Substitutions in a minibinder against a bacterial DUF4188 protein

The target, a bacterial DUF4188 domain-containing protein: MIHKERLTATLEGDFVVFLIGMRINKPWLIHKWFPVAQAMPRMLKELGQQPDLGLLHAEMWFSRTIILVQYWRSMEQLLAYAKNKDAVHLPAWRAFNKAIGTDGSVGIWHETYRASAGNYENVYVNMPPFGLGKAGLLQPATGGRQSASGRLNGGRGGPD

The starting design, a 63-residue minibinder: MSLFEYLKDDKNADKFFDFMNQQMQKFAEEADKKSKGSKDKEEILAQAAEEFFEKVHSKFFNQ

The site spanned the target's helices, strands and loops. The binder's first helix lay near target Gly48 and Leu55 to Ala58, its second ran along target Ile30, Phe34, Pro41 and Lys45, and its third faced target Pro27, Trp28 and Phe62 to Arg64. All structures and binding outcomes here were computed, not measured. Each mutant was made from the running best, initially the starting design, and compared with it.

The first mutant, E42W/E50Y/F53I, had lower predicted affinity. Binder Trp42 stayed against target Trp28, while Tyr50 traded a salt bridge with target Arg64 for contact with that residue and Pro27. The smaller Ile53 lost the phenylalanine's reach to target Trp33, Ala37, Arg64 and Ile66, which may have left this largely hydrophobic patch underfilled.

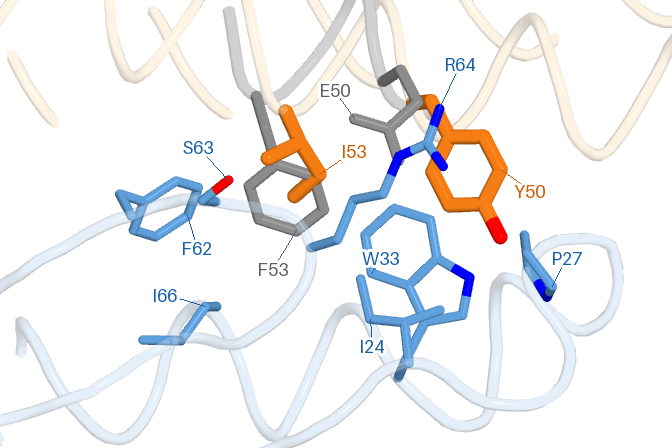
F53I and E50Y near target Ile24, Pro27, Phe62 and Arg64, with old side chains gray, new ones orange and target residues blue. Dashes in these pictures mark polar contacts in a single prediction; the text counts only contacts that most of the models share.

L7V/F17P was predicted to weaken binding. Binder Val7 exchanged target Pro41 for Leu44 and gained a backbone hydrogen bond to Gln49, while Pro17 lost target Arg42. Proline lacks the backbone NH that a helix uses for hydrogen bonding, so it may also have distorted the binder's second helix.

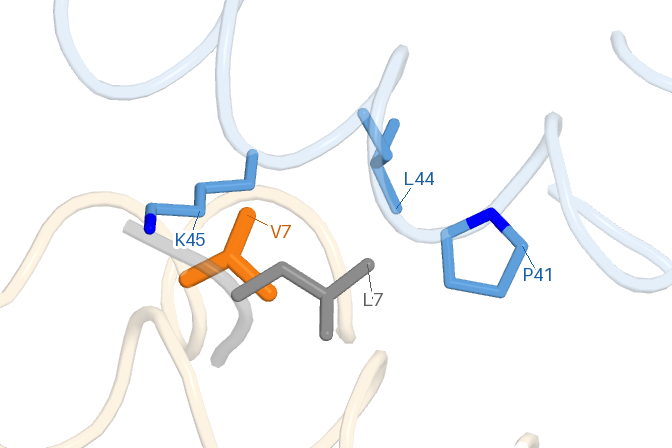
L7V beside target Pro41, Leu44 and Lys45.

L7F/F16L/F53L was far less likely to bind, by the model. Binder Phe7 added target Leu44 and Leu16 still touched target Pro41, but Leu53 no longer reached target Trp33, Ala37 or Arg64. This again suggested a preference for the broad ring at binder position 53, though the other substitutions could have contributed.

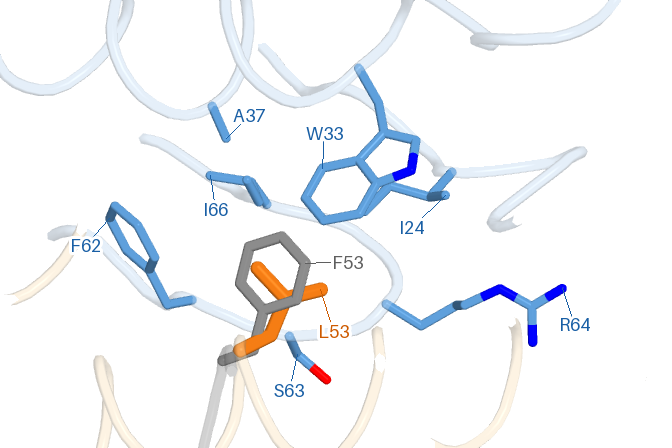
F53L among target Ile24, Trp33, Phe62 and Ile66.

M24H/V56I left predicted affinity about the same. Binder His24 kept target Ile30 and Phe34 but lost Trp33, and Ile56 met target Phe62 as valine had. Position 24 apparently could accept a more polar side chain.

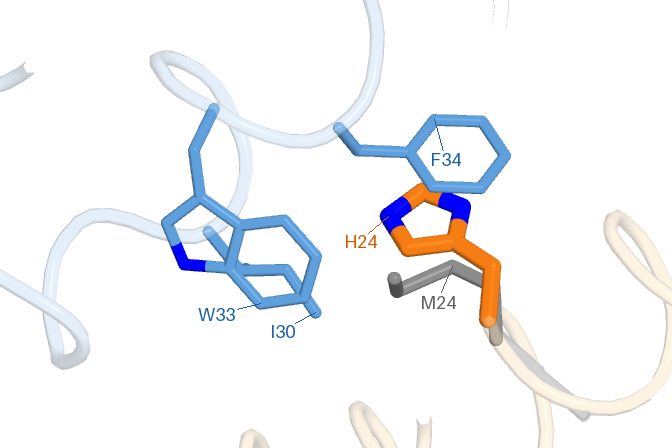
M24H beside target Ile30, Trp33 and Phe34.

M24K/L45Y/A49I was predicted to strengthen binding and became the running best. Binder Lys24 lay against target Ile30 and Phe34, presumably through its hydrocarbon stem. Tyr45 extended the leucine's contact with target Trp28 to Pro27 and Ile30. Where binder Ala49 had only grazed target Pro27 and Trp33, Ile49 settled against both and against Ile24. Fuller coverage of this nonpolar surface was a plausible cause, but no substitution was tested alone.

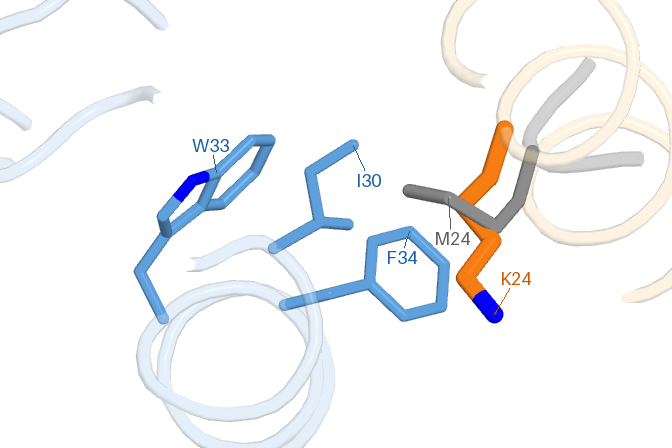
M24K next to target Ile30, Trp33 and Phe34.

With L7F/E50K/F61D, predicted affinity hardly moved. Binder Phe7 retained target Pro41 and Lys45. Lys50 gave up the hydrogen bonds that the running best's glutamate made to target Ser63 and the Arg64 backbone, and Asp61 left target Met60 and Phe62. Those contacts seemed dispensable, unless gains elsewhere, such as binder Leu3 meeting target Leu44 and Phe62, offset them.

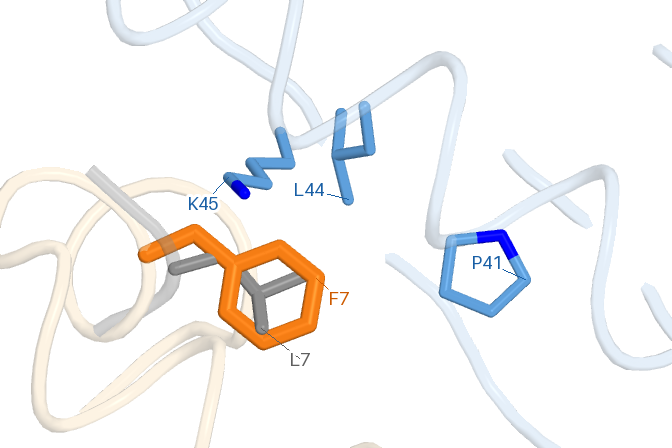
L7F near target Pro41, Leu44 and Lys45.

F27A/A46L/E50A made the binder less likely to bind, by the model. Binder Ala27 lost the ring's hold on target Ile30 and Trp33, and the binder adopted a different pose, with Leu46 at target Leu44 and Ala50 at Pro41 and Lys45. Removing Phe27 may have loosened the original arrangement.

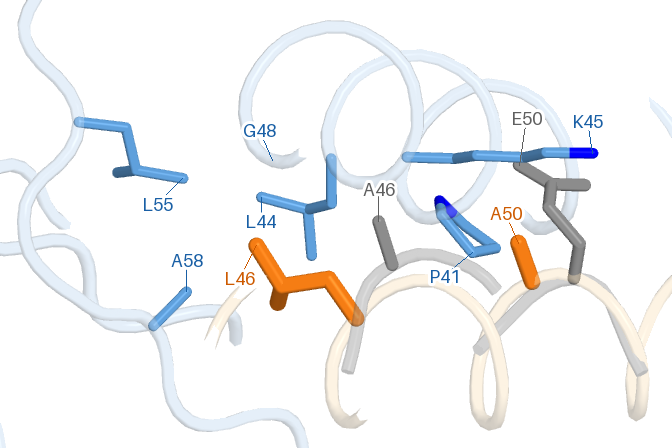
E50A and A46L near target Pro41, Leu44 and Lys45, with the old binder laid onto the new pose.

Predicted affinity was much lower for E5R/K41W. Binder Arg5 lost the glutamate's salt bridge to target Lys134, as expected of a charge reversal. Position 41, previously against target Trp28, now placed its tryptophan by target His57 and Lys134. The whole binder sat differently, so neither local change could be singled out.

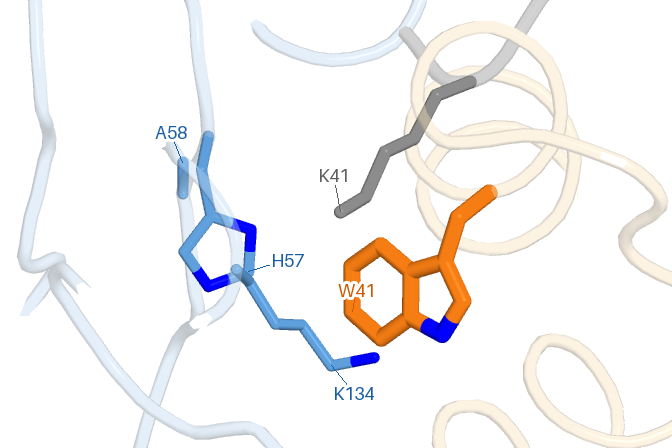
K41W by target His57, Ala58 and Lys134, with the old binder overlaid on the new pose.

F4M/L7K/K24R was predicted to weaken binding greatly. Binder Phe4 had nestled among target Leu44, Gly48 and Leu55 to Ala58, whereas Met4 found no stable contact. Lys7 left target Pro41 and Lys45, merely brushing Gly48 and Pro51, and Arg24 kept target Phe34 but lost Ile30. The first helix had probably lost its hydrophobic anchor.

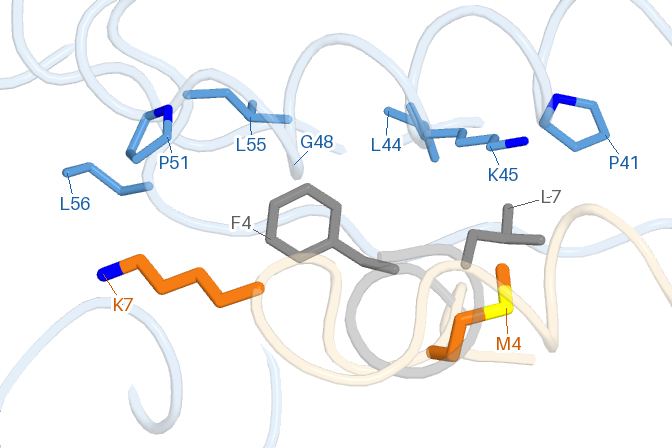
F4M and L7K near target Pro41, Leu44, Lys45, Gly48 and Leu55.

L7D/K41V also had far lower predicted affinity. Binder Asp7 made no lasting contact, Val41 only skimmed target Trp28, and the unchanged binder Phe4 lost target Gly48, Leu55 and His57. Although aspartate might seem to suit target Lys45, the position appeared to need a nonpolar side chain, perhaps to help seat Phe4.

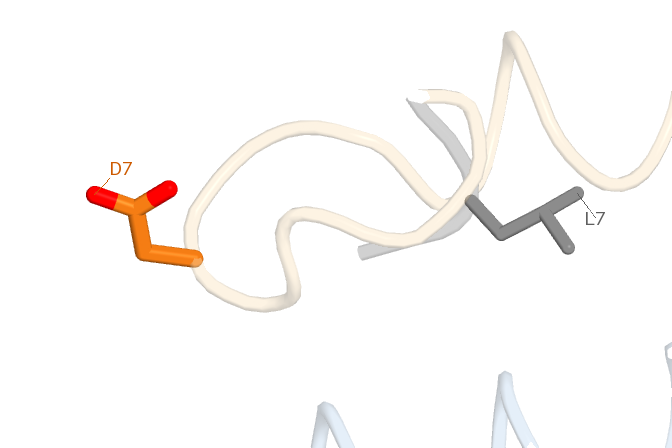
L7D, with the old binder laid onto the new pose and no target residue near enough to draw.

By the model, E5Y/E50D was less likely to bind. Binder Tyr5 lost target Lys134, and the pose shifted so that Asp50 formed salt bridges with target Arg42 and Lys45 instead of hydrogen bonds at Ser63 and Arg64. The new charge pairs apparently did not make up for the losses, which included binder Phe4's contacts with target Leu44 and Ala58.

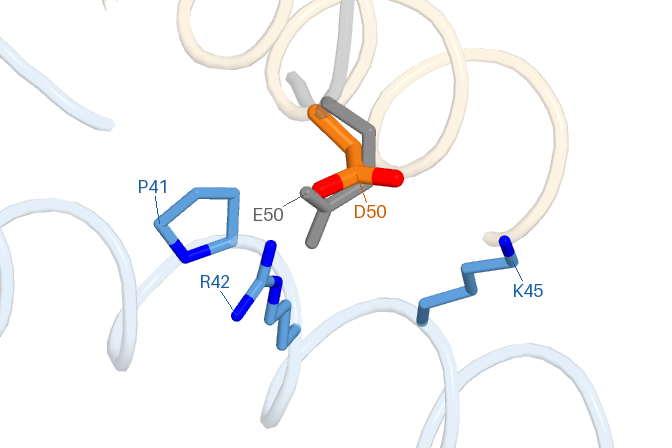
E50D near target Pro41, Arg42 and Lys45, with the old binder overlaid on the new pose.

Predicted affinity was higher for M20F/A46L, which became the running best. Binder Met20 had by then touched only target Phe34, while Phe20 also reached Gln38 and Phe62, setting a ring between aromatic partners. Leu46 rested firmly on target Pro27 and Arg64, which alanine had scarcely reached. The added contact seemingly outweighed the loss of binder Glu50's hydrogen bonds. A46L had earlier accompanied a decline, but alongside F27A and E50A, so its own share remained unknown.

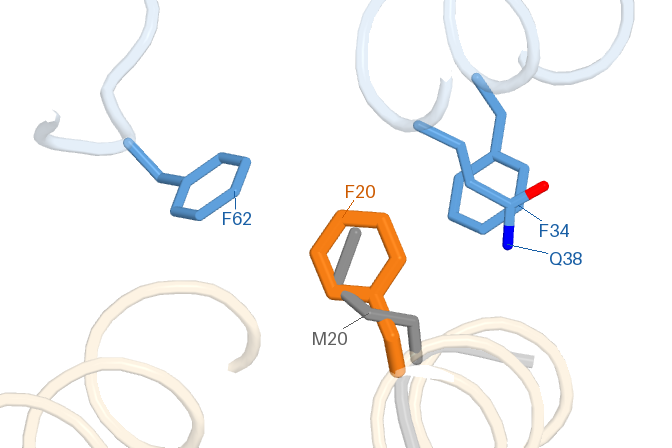
M20F among target Phe34, Gln38 and Phe62.

E5K/L7M/F61H was about as likely to bind, by the model. Binder Met7 preserved the contacts with target Pro41 and Lys45, and His61 replaced nonpolar contact at target Met60 and Phe62 with a hydrogen bond to the Met60 backbone. Lys5 lost the salt bridge to target Lys134, suggesting that this loss alone did not explain the earlier declines with Arg5 and Tyr5.

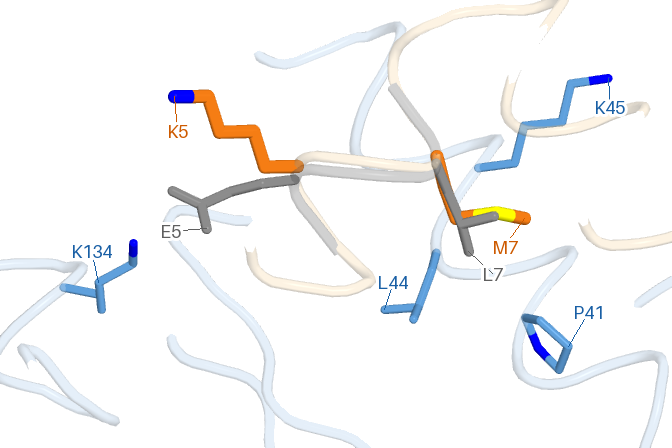
L7M and E5K with target Pro41, Leu44, Lys45 and Lys134.

D10Y/F53K lowered predicted affinity. Binder Tyr10 leaned on target Gln49 but gave up a hydrogen bond to it and a salt bridge to Lys45. Lys53 kept target Phe62 and Ser63 but lost Ile24. A charge probably suited this patch poorly, especially near target Arg64.

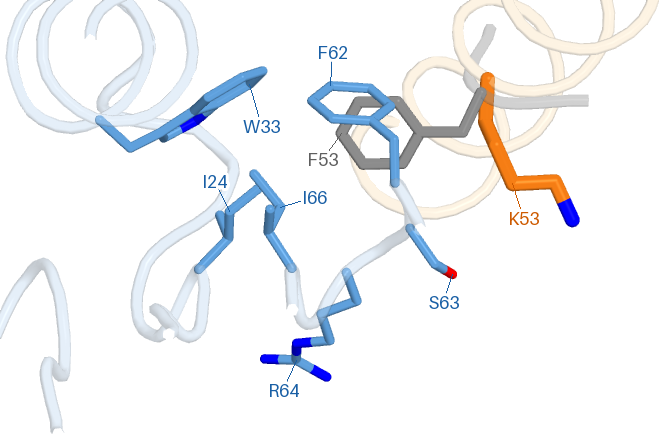
F53K near target Ile24, Phe62, Ser63 and Arg64.

L7F/F27K/E42M was much less likely to bind, by the model, and could not be placed reliably on the target. Previously, binder Phe27 had covered target Ile30 and Trp33, and Glu42 had touched target Pro27 and Trp28 while forming a salt bridge with Arg64. Because L7F had appeared in a neutral mutant, the other substitutions were the likelier causes.

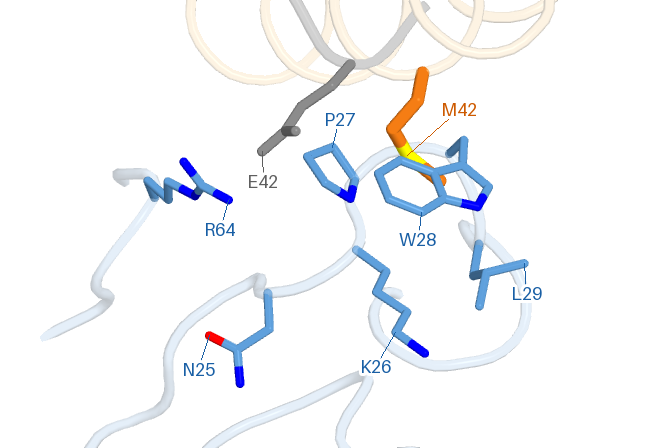
E42M near target Pro27, Trp28 and Arg64, with the mutant laid onto the earlier design's pose.

E42Y/F61V was predicted to weaken binding. Binder Tyr42 kept target Pro27 and Trp28 but replaced the salt bridge to Arg64 with a hydrogen bond, and Val61 lost target Met60 and Phe62. Since Asp61 had lost the same contacts in a neutral mutant, suspicion fell more on position 42.

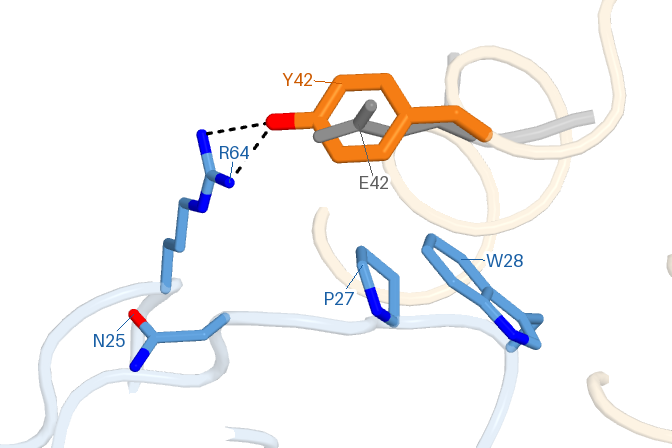
E42Y beside target Pro27, Trp28 and Arg64.

For A28R/E42Q/F61W, predicted affinity was far lower, and the binder docked differently. Binder position 28, formerly just touching target Ile30, now had an arginine paired with target Glu59 but close to the like-charged Lys134. Gln42 left target Pro27, Trp28 and Arg64, and Trp61 moved to target Ile30, His31 and Phe34. These contacts described the new pose without revealing its cause.

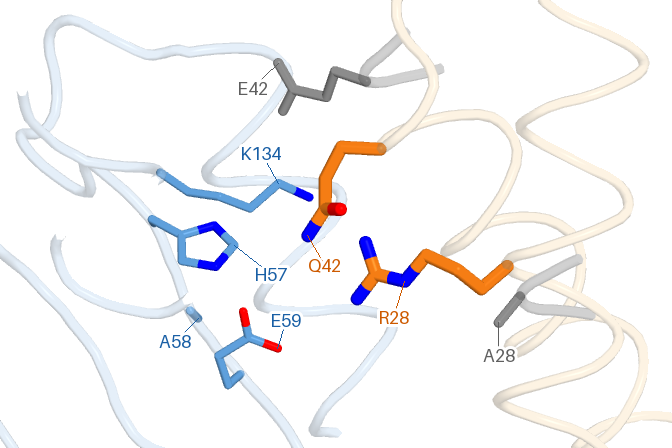
E42Q and A28R near target His57, Glu59 and Lys134, with the old binder laid onto the new pose.

The overall best carried M20F/M24K/L45Y/A46L/A49I, with a confidently modelled interface and far higher predicted affinity than the start.

Its sequence: MSLFEYLKDDKNADKFFDFFNQQKQKFAEEADKKSKGSKDKEEIYLQAIEEFFEKVHSKFFNQ

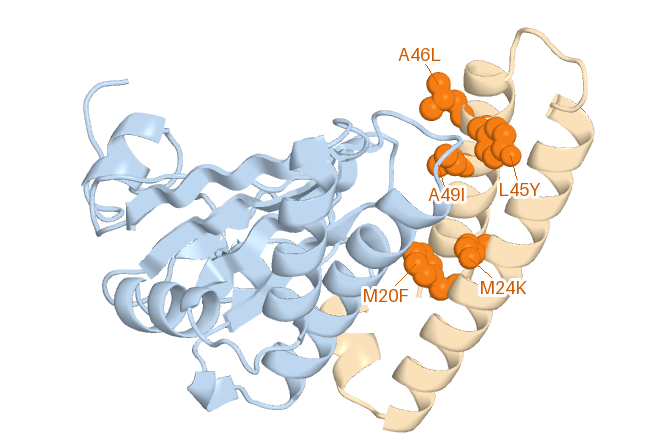
The final complex, with the target pale blue, the binder pale orange and side chains that differ from the start as orange spheres.

For this target, the predictions favored broad hydrophobic coverage, although grouped substitutions left individual contributions uncertain. They favored aromatic rings at binder position 4 by target Leu55 to Ala58, at 20 between target Phe34 and Phe62, at 27 on target Ile30 and Trp33, and at 53 by target Ile24 and Phe62. Binder Tyr45, Leu46 and Ile49 supplied bulk around target Pro27, and position 7 suited a sizeable nonpolar residue against target Pro41 and Lys45. Acidic residues seemed worth keeping at binder position 42, facing target Arg64, and less certainly at 10, facing target Lys45. Binder positions 5, 24, 50 and 61 accepted some polar or charged replacements. The predictions argued against shrinking the aromatic anchors, putting charges at binder positions 7, 27 or 53, and placing proline in the second helix.